# Shaping an antibody interface on a ribonuclease 3 domain

The target is the double-stranded RNA-binding domain (DRBM) of ribonuclease 3 from Streptococcus thermophilus, and the binder is an antibody Fv. All structures and changes in binding described here are computed predictions, not measurements.

Target sequence: DYKTALQERLQVNGKVDITYTVIDESGPAHAKEFTMQVAVDGKELSTGFGKSKKLAEQAAAKSALEQLGN

Starting design: VH: QVQLVESGGGVVQPGRSLRLSCAASGFTFSNYKMHWVRQAPGKGLEWVAVMNARGTYTDYVDSVKGRFTISRDNSKNTLYLQMNRLRAEDTAVYYCARGKYEYIEGSSGDEALSMDVWGQGTTVTVSS VL: DIQMTQSPSSLSASVGDRVTITCRASQGIGNKLGWYQQKPGKAPKRLIYAASNLASGVPSRFSGSGSGTEFTLTISSVQPEDFVTYYCLQTLGDRPTFGGGTKVEIK

Residues are numbered sequentially along each chain, and antibody residues are labelled heavy or light.

The starting design sits on an acidic stretch of the target's β-sheet, mainly through its heavy chain. In CDR-H1, heavy N31 reaches target I23 and E44, while heavy K33 pairs with target D24. In CDR-H2, heavy A53 lies against target D24, heavy N52, R54 and T56 converge on target E33, and heavy Y57 rests on target S26 and G27.

In CDR-H3, heavy Y101 and Y103 cover the strand from target T21 to E25, while heavy G109 and E111 meet target K53 on a helix. Light D94 adds a hydrogen bond to the backbone of target G27.

## 1. Heavy Y101R

Heavy Y101R is predicted to be strongly deleterious. The tyrosine lies across target I23, D24 and E25 and hydrogen-bonds to the E25 backbone. With arginine, the complex cannot be placed reliably. A positive charge looks attractive beside two acidic residues, but it apparently cannot replace a flat ring that both packs and makes a hydrogen bond.

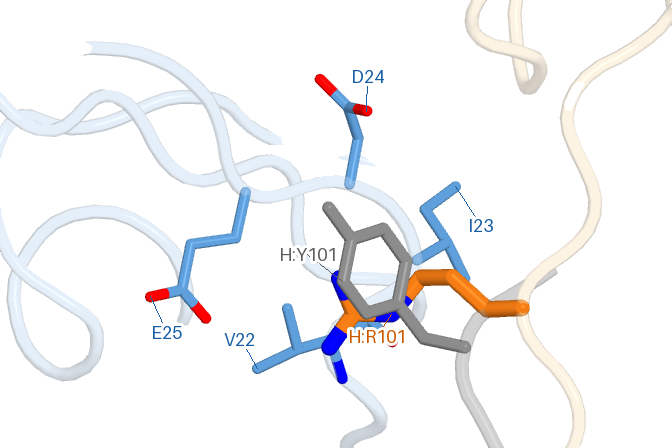
Heavy Y101R, with the old side chain in gray, the new one in orange, and target V22, I23, D24 and E25 in blue. Dashes in these pictures mark polar contacts in a single prediction; only those that persist from model to model count as bonds in the text.

## 2. Heavy K33R

Predicted binding is reduced by heavy K33R. The lysine packs against target D24, forms a salt bridge with it and donates a hydrogen bond to the target E25 backbone. Arginine keeps the charge but yields no dependable pose, which suggests that lysine's compact tip fits these two partners better than a broad guanidinium group.

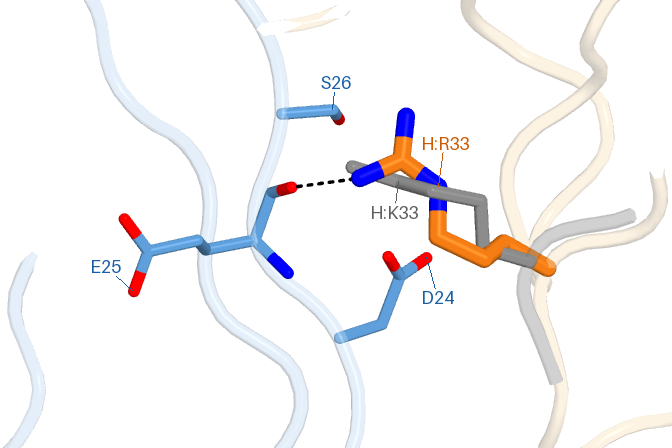
Heavy K33R beside target D24, E25 and S26.

## 3. Heavy N31Y

The heavy N31Y variant is less likely to bind, by the model. Asparagine touches target I23 and hydrogen-bonds to target E44. How tyrosine would sit is uncertain, but its bulky ring may be unable to preserve that polar contact.

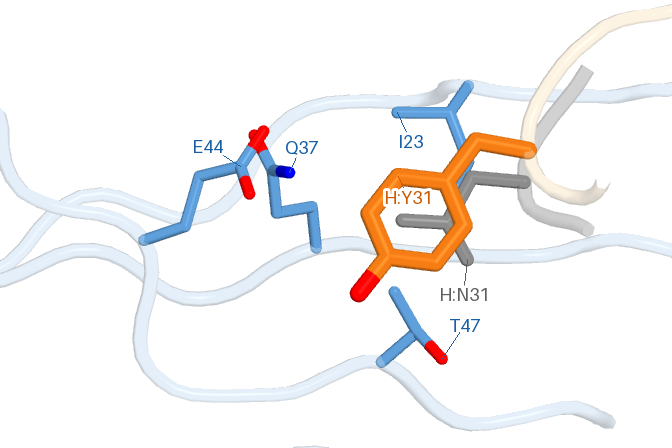
Heavy N31Y with target I23, Q37, E44 and T47.

## 4. Heavy N31K

Heavy N31K is predicted to be about neutral. Lysine keeps the contact with target I23, packs and forms a salt bridge with target E44, and hydrogen-bonds to target Q37. Light D94 also gains a contact with target S26. The cost of ordering and desolvating a flexible, charged side chain may cancel these gains. The starting design remains the best so far.

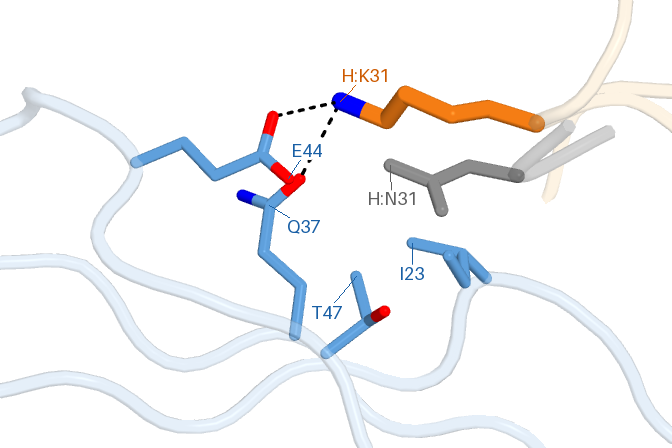
Heavy N31K among target I23, Q37, E44 and T47.

## 5. Heavy Y101K

With heavy Y101K, predicted binding is sharply reduced. No trustworthy arrangement replaces the tyrosine's contacts along target I23 to E25. As with arginine, a flexible positive side chain seems a poor substitute for the ring.

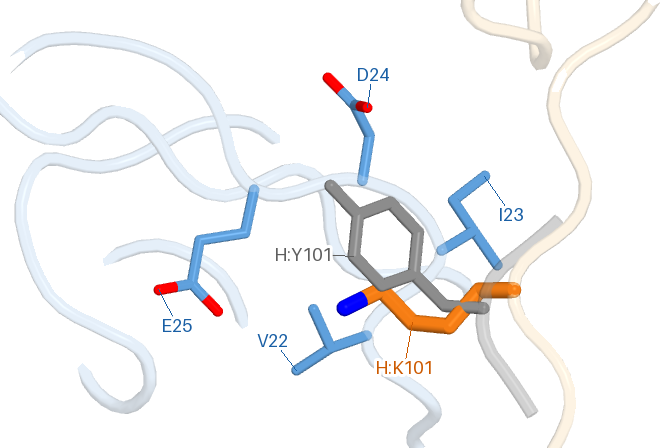
Heavy Y101K next to target V22, I23, D24 and E25.

## 6. Heavy R54H

Heavy R54H is inferior by the score. Arginine in this CDR-H2 position forms a salt bridge with target E33 and packs against target F49. Histidine is shorter and mostly uncharged at neutral pH, so it probably cannot serve both partners, although the pose is too uncertain to confirm this.

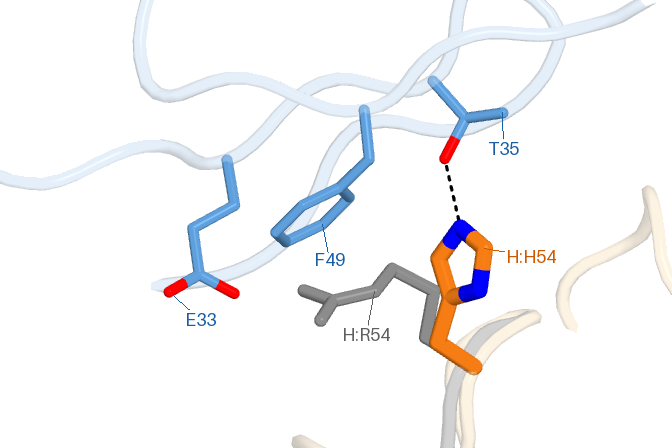
Heavy R54H with target E33, T35 and F49.

## 7. Heavy Y101W

The model makes heavy Y101W much less likely to bind. Tryptophan is aromatic, yet it gives no reliable complex either. It is larger than tyrosine and lacks the hydroxyl, so the fit along target I23 to E25 seems to depend on tyrosine's particular shape and hydrogen bonding.

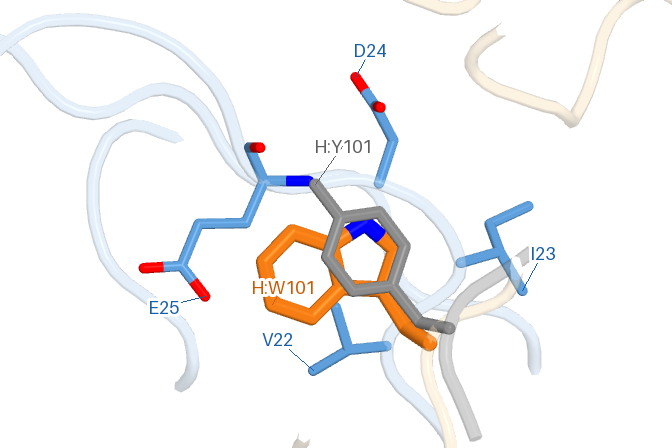
Heavy Y101W alongside target V22, I23, D24 and E25.

## 8. Heavy Y103E

Heavy Y103E is predicted to be beneficial. The tyrosine packs on target T21 and V22 and hydrogen-bonds to the V22 backbone, whereas the glutamate has no lasting contact with the target. Losing contacts does not explain a gain, though removing the ring might let CDR-H3 settle more comfortably. This variant becomes the best design so far, and Y103E is carried forward.

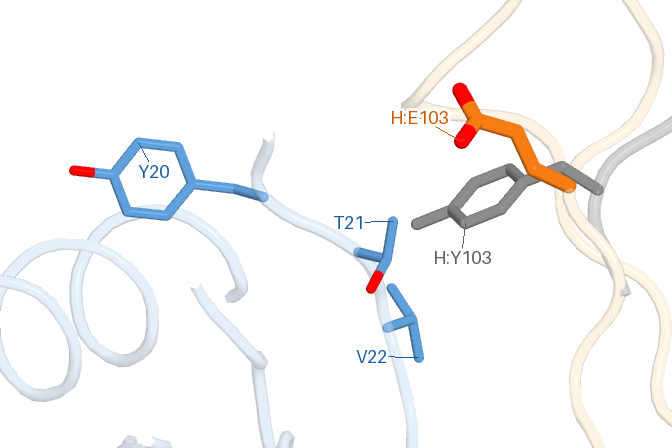
Heavy Y103E near target Y20, T21 and V22.

## 9. Heavy A112I

Added to the Y103E design, heavy A112I reduces predicted binding. Neither residue at this CDR-H3 position touches the target consistently, so the contacts offer no explanation. The larger, branched side chain may disturb the loop beside heavy E111.

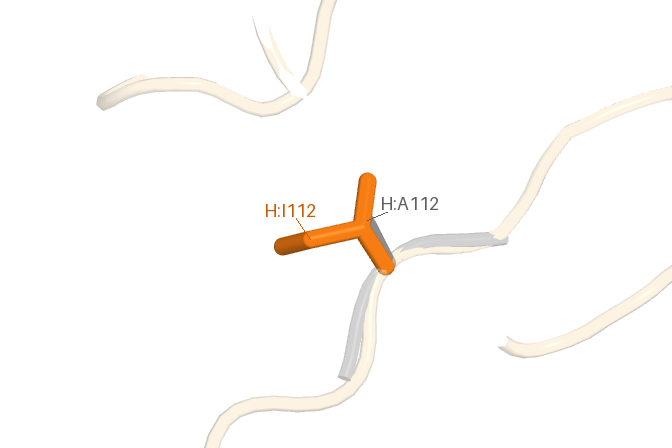
Heavy A112I, with no target residue close enough to be drawn.

## 10. Heavy N52Y

Heavy N52Y is far inferior to the best design so far by the score. In that design the asparagine only grazes target D24, S26 and E33. With tyrosine, the model finds no convincing way to seat the antibody. A lightly contacting residue can still occupy a tight space, and a large ring here may crowd CDR-H2.

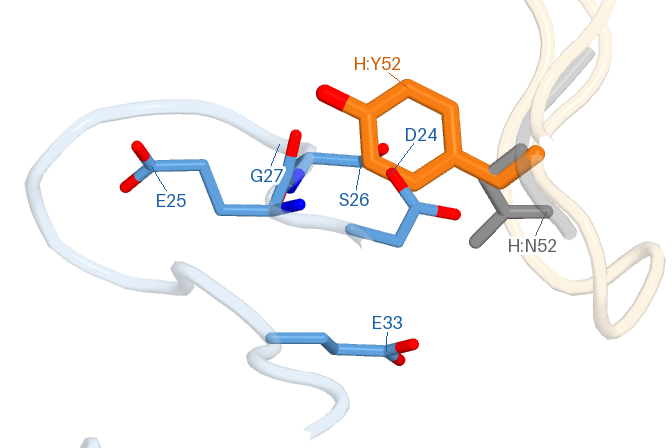
Heavy N52Y, laid onto the earlier design's pose, with target D24, E25, S26, G27 and E33.

## 11. Heavy R54F

Predicted binding falls steeply with heavy R54F. Phenylalanine could in principle pack against target F49, as arginine does, but it cannot form the salt bridge to target E33. No well-defined pose emerges, and the result suggests that a hydrophobic ring alone is insufficient here.

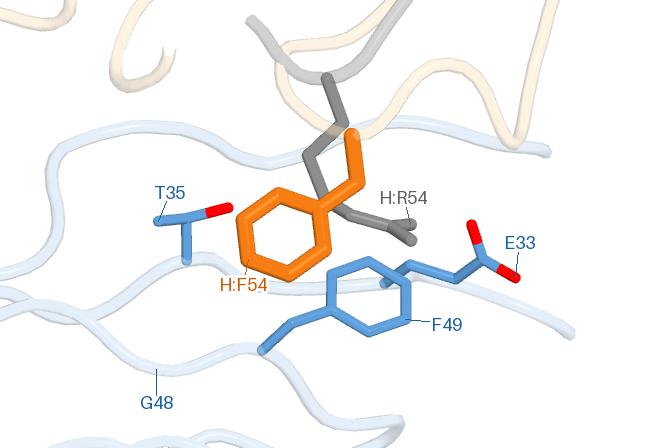
Heavy R54F beside target E33, T35, G48 and F49.

## 12. Heavy R54S

Heavy R54S is predicted to be strongly deleterious, and its placement is also unresolved. Serine has neither the charge to pair with target E33 nor the length to cover target F49. Together, the histidine, phenylalanine and serine variants point to a need for both reach and positive charge.

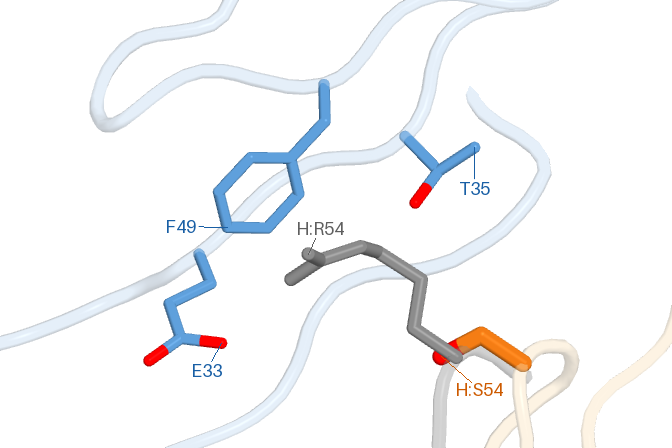
Heavy R54S with target E33, T35 and F49.

## 13. Heavy N31F

By the model, heavy N31F is less likely to bind than the best design so far. The ring packs against target I23, E44 and T47, but the hydrogen bond to E44 disappears, as does the one from light D94 to the target G27 backbone. Extra packing apparently fails to repay these losses. With lysine tolerated and both rings disfavored, this position seems to suit a non-aromatic donor facing target E44.

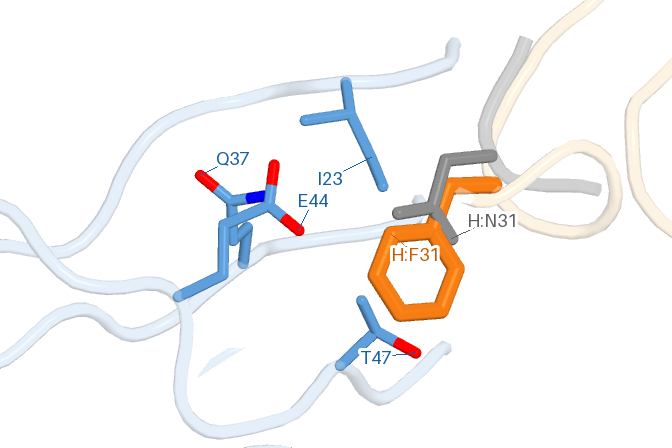
Heavy N31F among target I23, Q37, E44 and T47.

## 14. Heavy Y101K with Y103E in place

Heavy Y101K, now made in the Y103E design, again greatly reduces predicted binding. Here the tyrosine spans target V22 as well as I23 to E25 and keeps its hydrogen bond to the E25 backbone. Lysine once more leaves the pose undetermined, so the preference for tyrosine holds in both backgrounds.

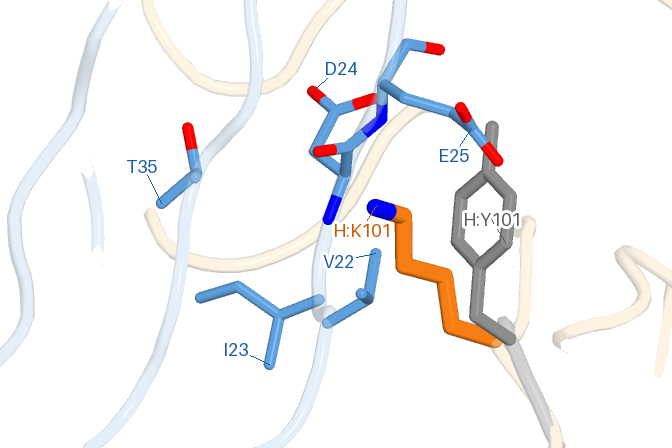
Heavy Y101K, laid onto the earlier design's pose, with target V22, I23, D24, E25 and T35.

## 15. Light P96L

Light P96L is superior by the score. Neither proline nor leucine at this CDR-L3 position keeps a contact with the target, so the cause is not visible at the interface. Leucine might relax the loop's backbone or improve packing between the heavy and light chains. The best design so far now carries heavy Y103E and light P96L.

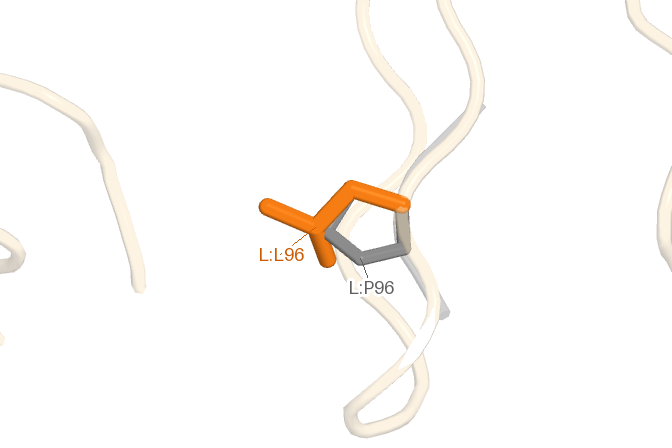
Light P96L, with no target residue near enough to be shown.

## 16. Heavy A53V

Predicted binding is greatly improved by heavy A53V. Alanine packs against target D24 and hydrogen-bonds to it through the heavy-chain backbone. Valine preserves both contacts and also reaches target I23. Its two extra methyl groups probably fill a small gap beside that hydrophobic residue without costing a polar interaction. A53V joins the two earlier substitutions in the best design so far.

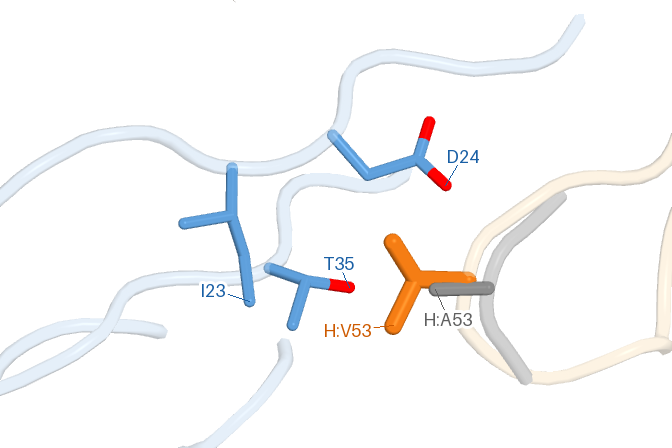
Heavy A53V against target I23, D24 and T35.

## 17. Heavy N52K

Heavy N52K is predicted to be highly deleterious. Lysine touches target S26 just as asparagine does in the current design, and the losses appear at its neighbors. Heavy R54 gives up its packing and salt bridge with target E33, and heavy T56 loses its hydrogen bond to the same residue. As the tyrosine variant also suggested, a larger side chain here seems to upset the fit of CDR-H2.

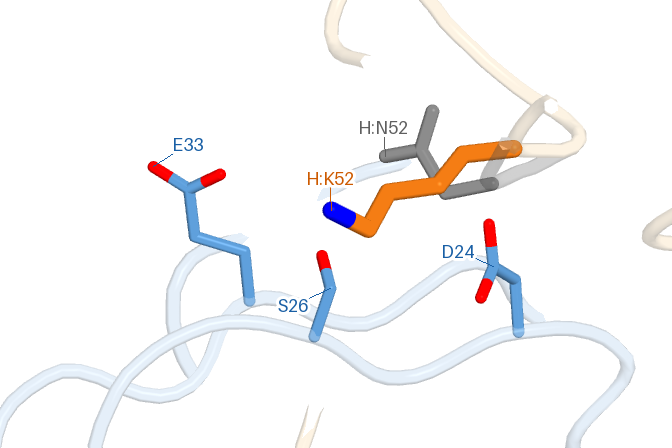
Heavy N52K near target D24, S26 and E33.

## 18. Heavy G109D

Heavy G109D leaves predicted binding essentially unchanged. Aspartate keeps the backbone hydrogen bond that glycine makes to target K53 and adds a salt bridge, while heavy N52 gains a hydrogen bond to target S26. Target K53 already pairs with heavy E111, so a second acidic partner may add little. The substitution is not carried forward.

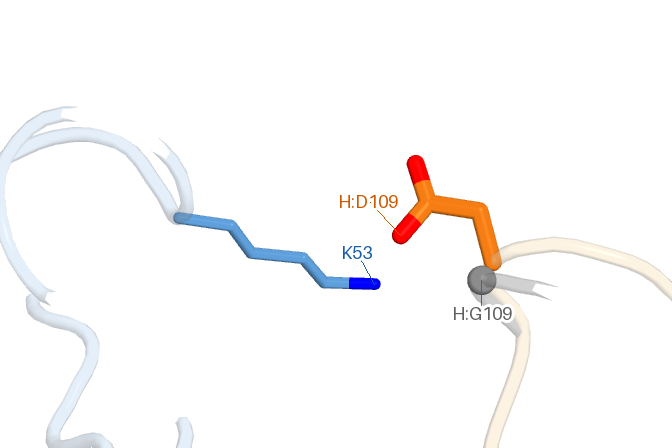
Heavy G109D beside target K53.

## The resulting design

The best design overall combines heavy A53V/Y103E with light P96L. It is far superior to the starting design by the score, and its interface is predicted with confidence.

Final design: VH: QVQLVESGGGVVQPGRSLRLSCAASGFTFSNYKMHWVRQAPGKGLEWVAVMNVRGTYTDYVDSVKGRFTISRDNSKNTLYLQMNRLRAEDTAVYYCARGKYEEIEGSSGDEALSMDVWGQGTTVTVSS VL: DIQMTQSPSSLSASVGDRVTITCRASQGIGNKLGWYQQKPGKAPKRLIYAASNLASGVPSRFSGSGSGTEFTLTISSVQPEDFVTYYCLQTLGDRLTFGGGTKVEIK

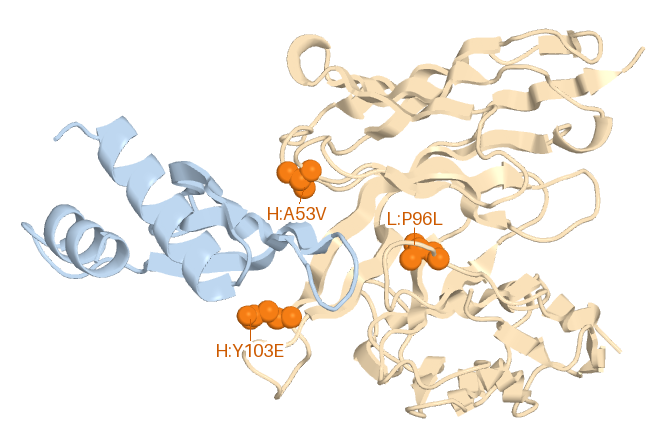
The whole final complex, with the target in pale blue, the antibody in pale orange, and the side chains that differ from the start as orange spheres.

## What this target wants from a binder

The predictions favor close coverage of the strand from target V22 to S26. They favor tyrosine at heavy 101, packing along the strand and bonding to its backbone, and lysine at heavy 33, pairing with target D24. At heavy 53 they favor a small branched hydrophobic residue, valine, which reaches target I23 and gives the largest predicted gain.

Around target E33 and F49, the preference is for arginine at heavy 54, with a compact asparagine at heavy 52 that leaves heavy R54 and T56 in position. Heavy 31 suits a polar donor, asparagine or lysine, facing target E44. Heavy Y57, G109 and E111 and light D94 complete the modelled interface. Glutamate at heavy 103 and leucine at light 96 are favored too, for reasons the contacts do not reveal.

The predictions argue against rings at heavy 31, larger residues at heavy 52 or 112, and every replacement tried at heavy 33, 54 and 101. They also give little reason to add charge simply because an opposite charge lies nearby: new salt bridges to target E44 and K53 leave predicted binding about the same.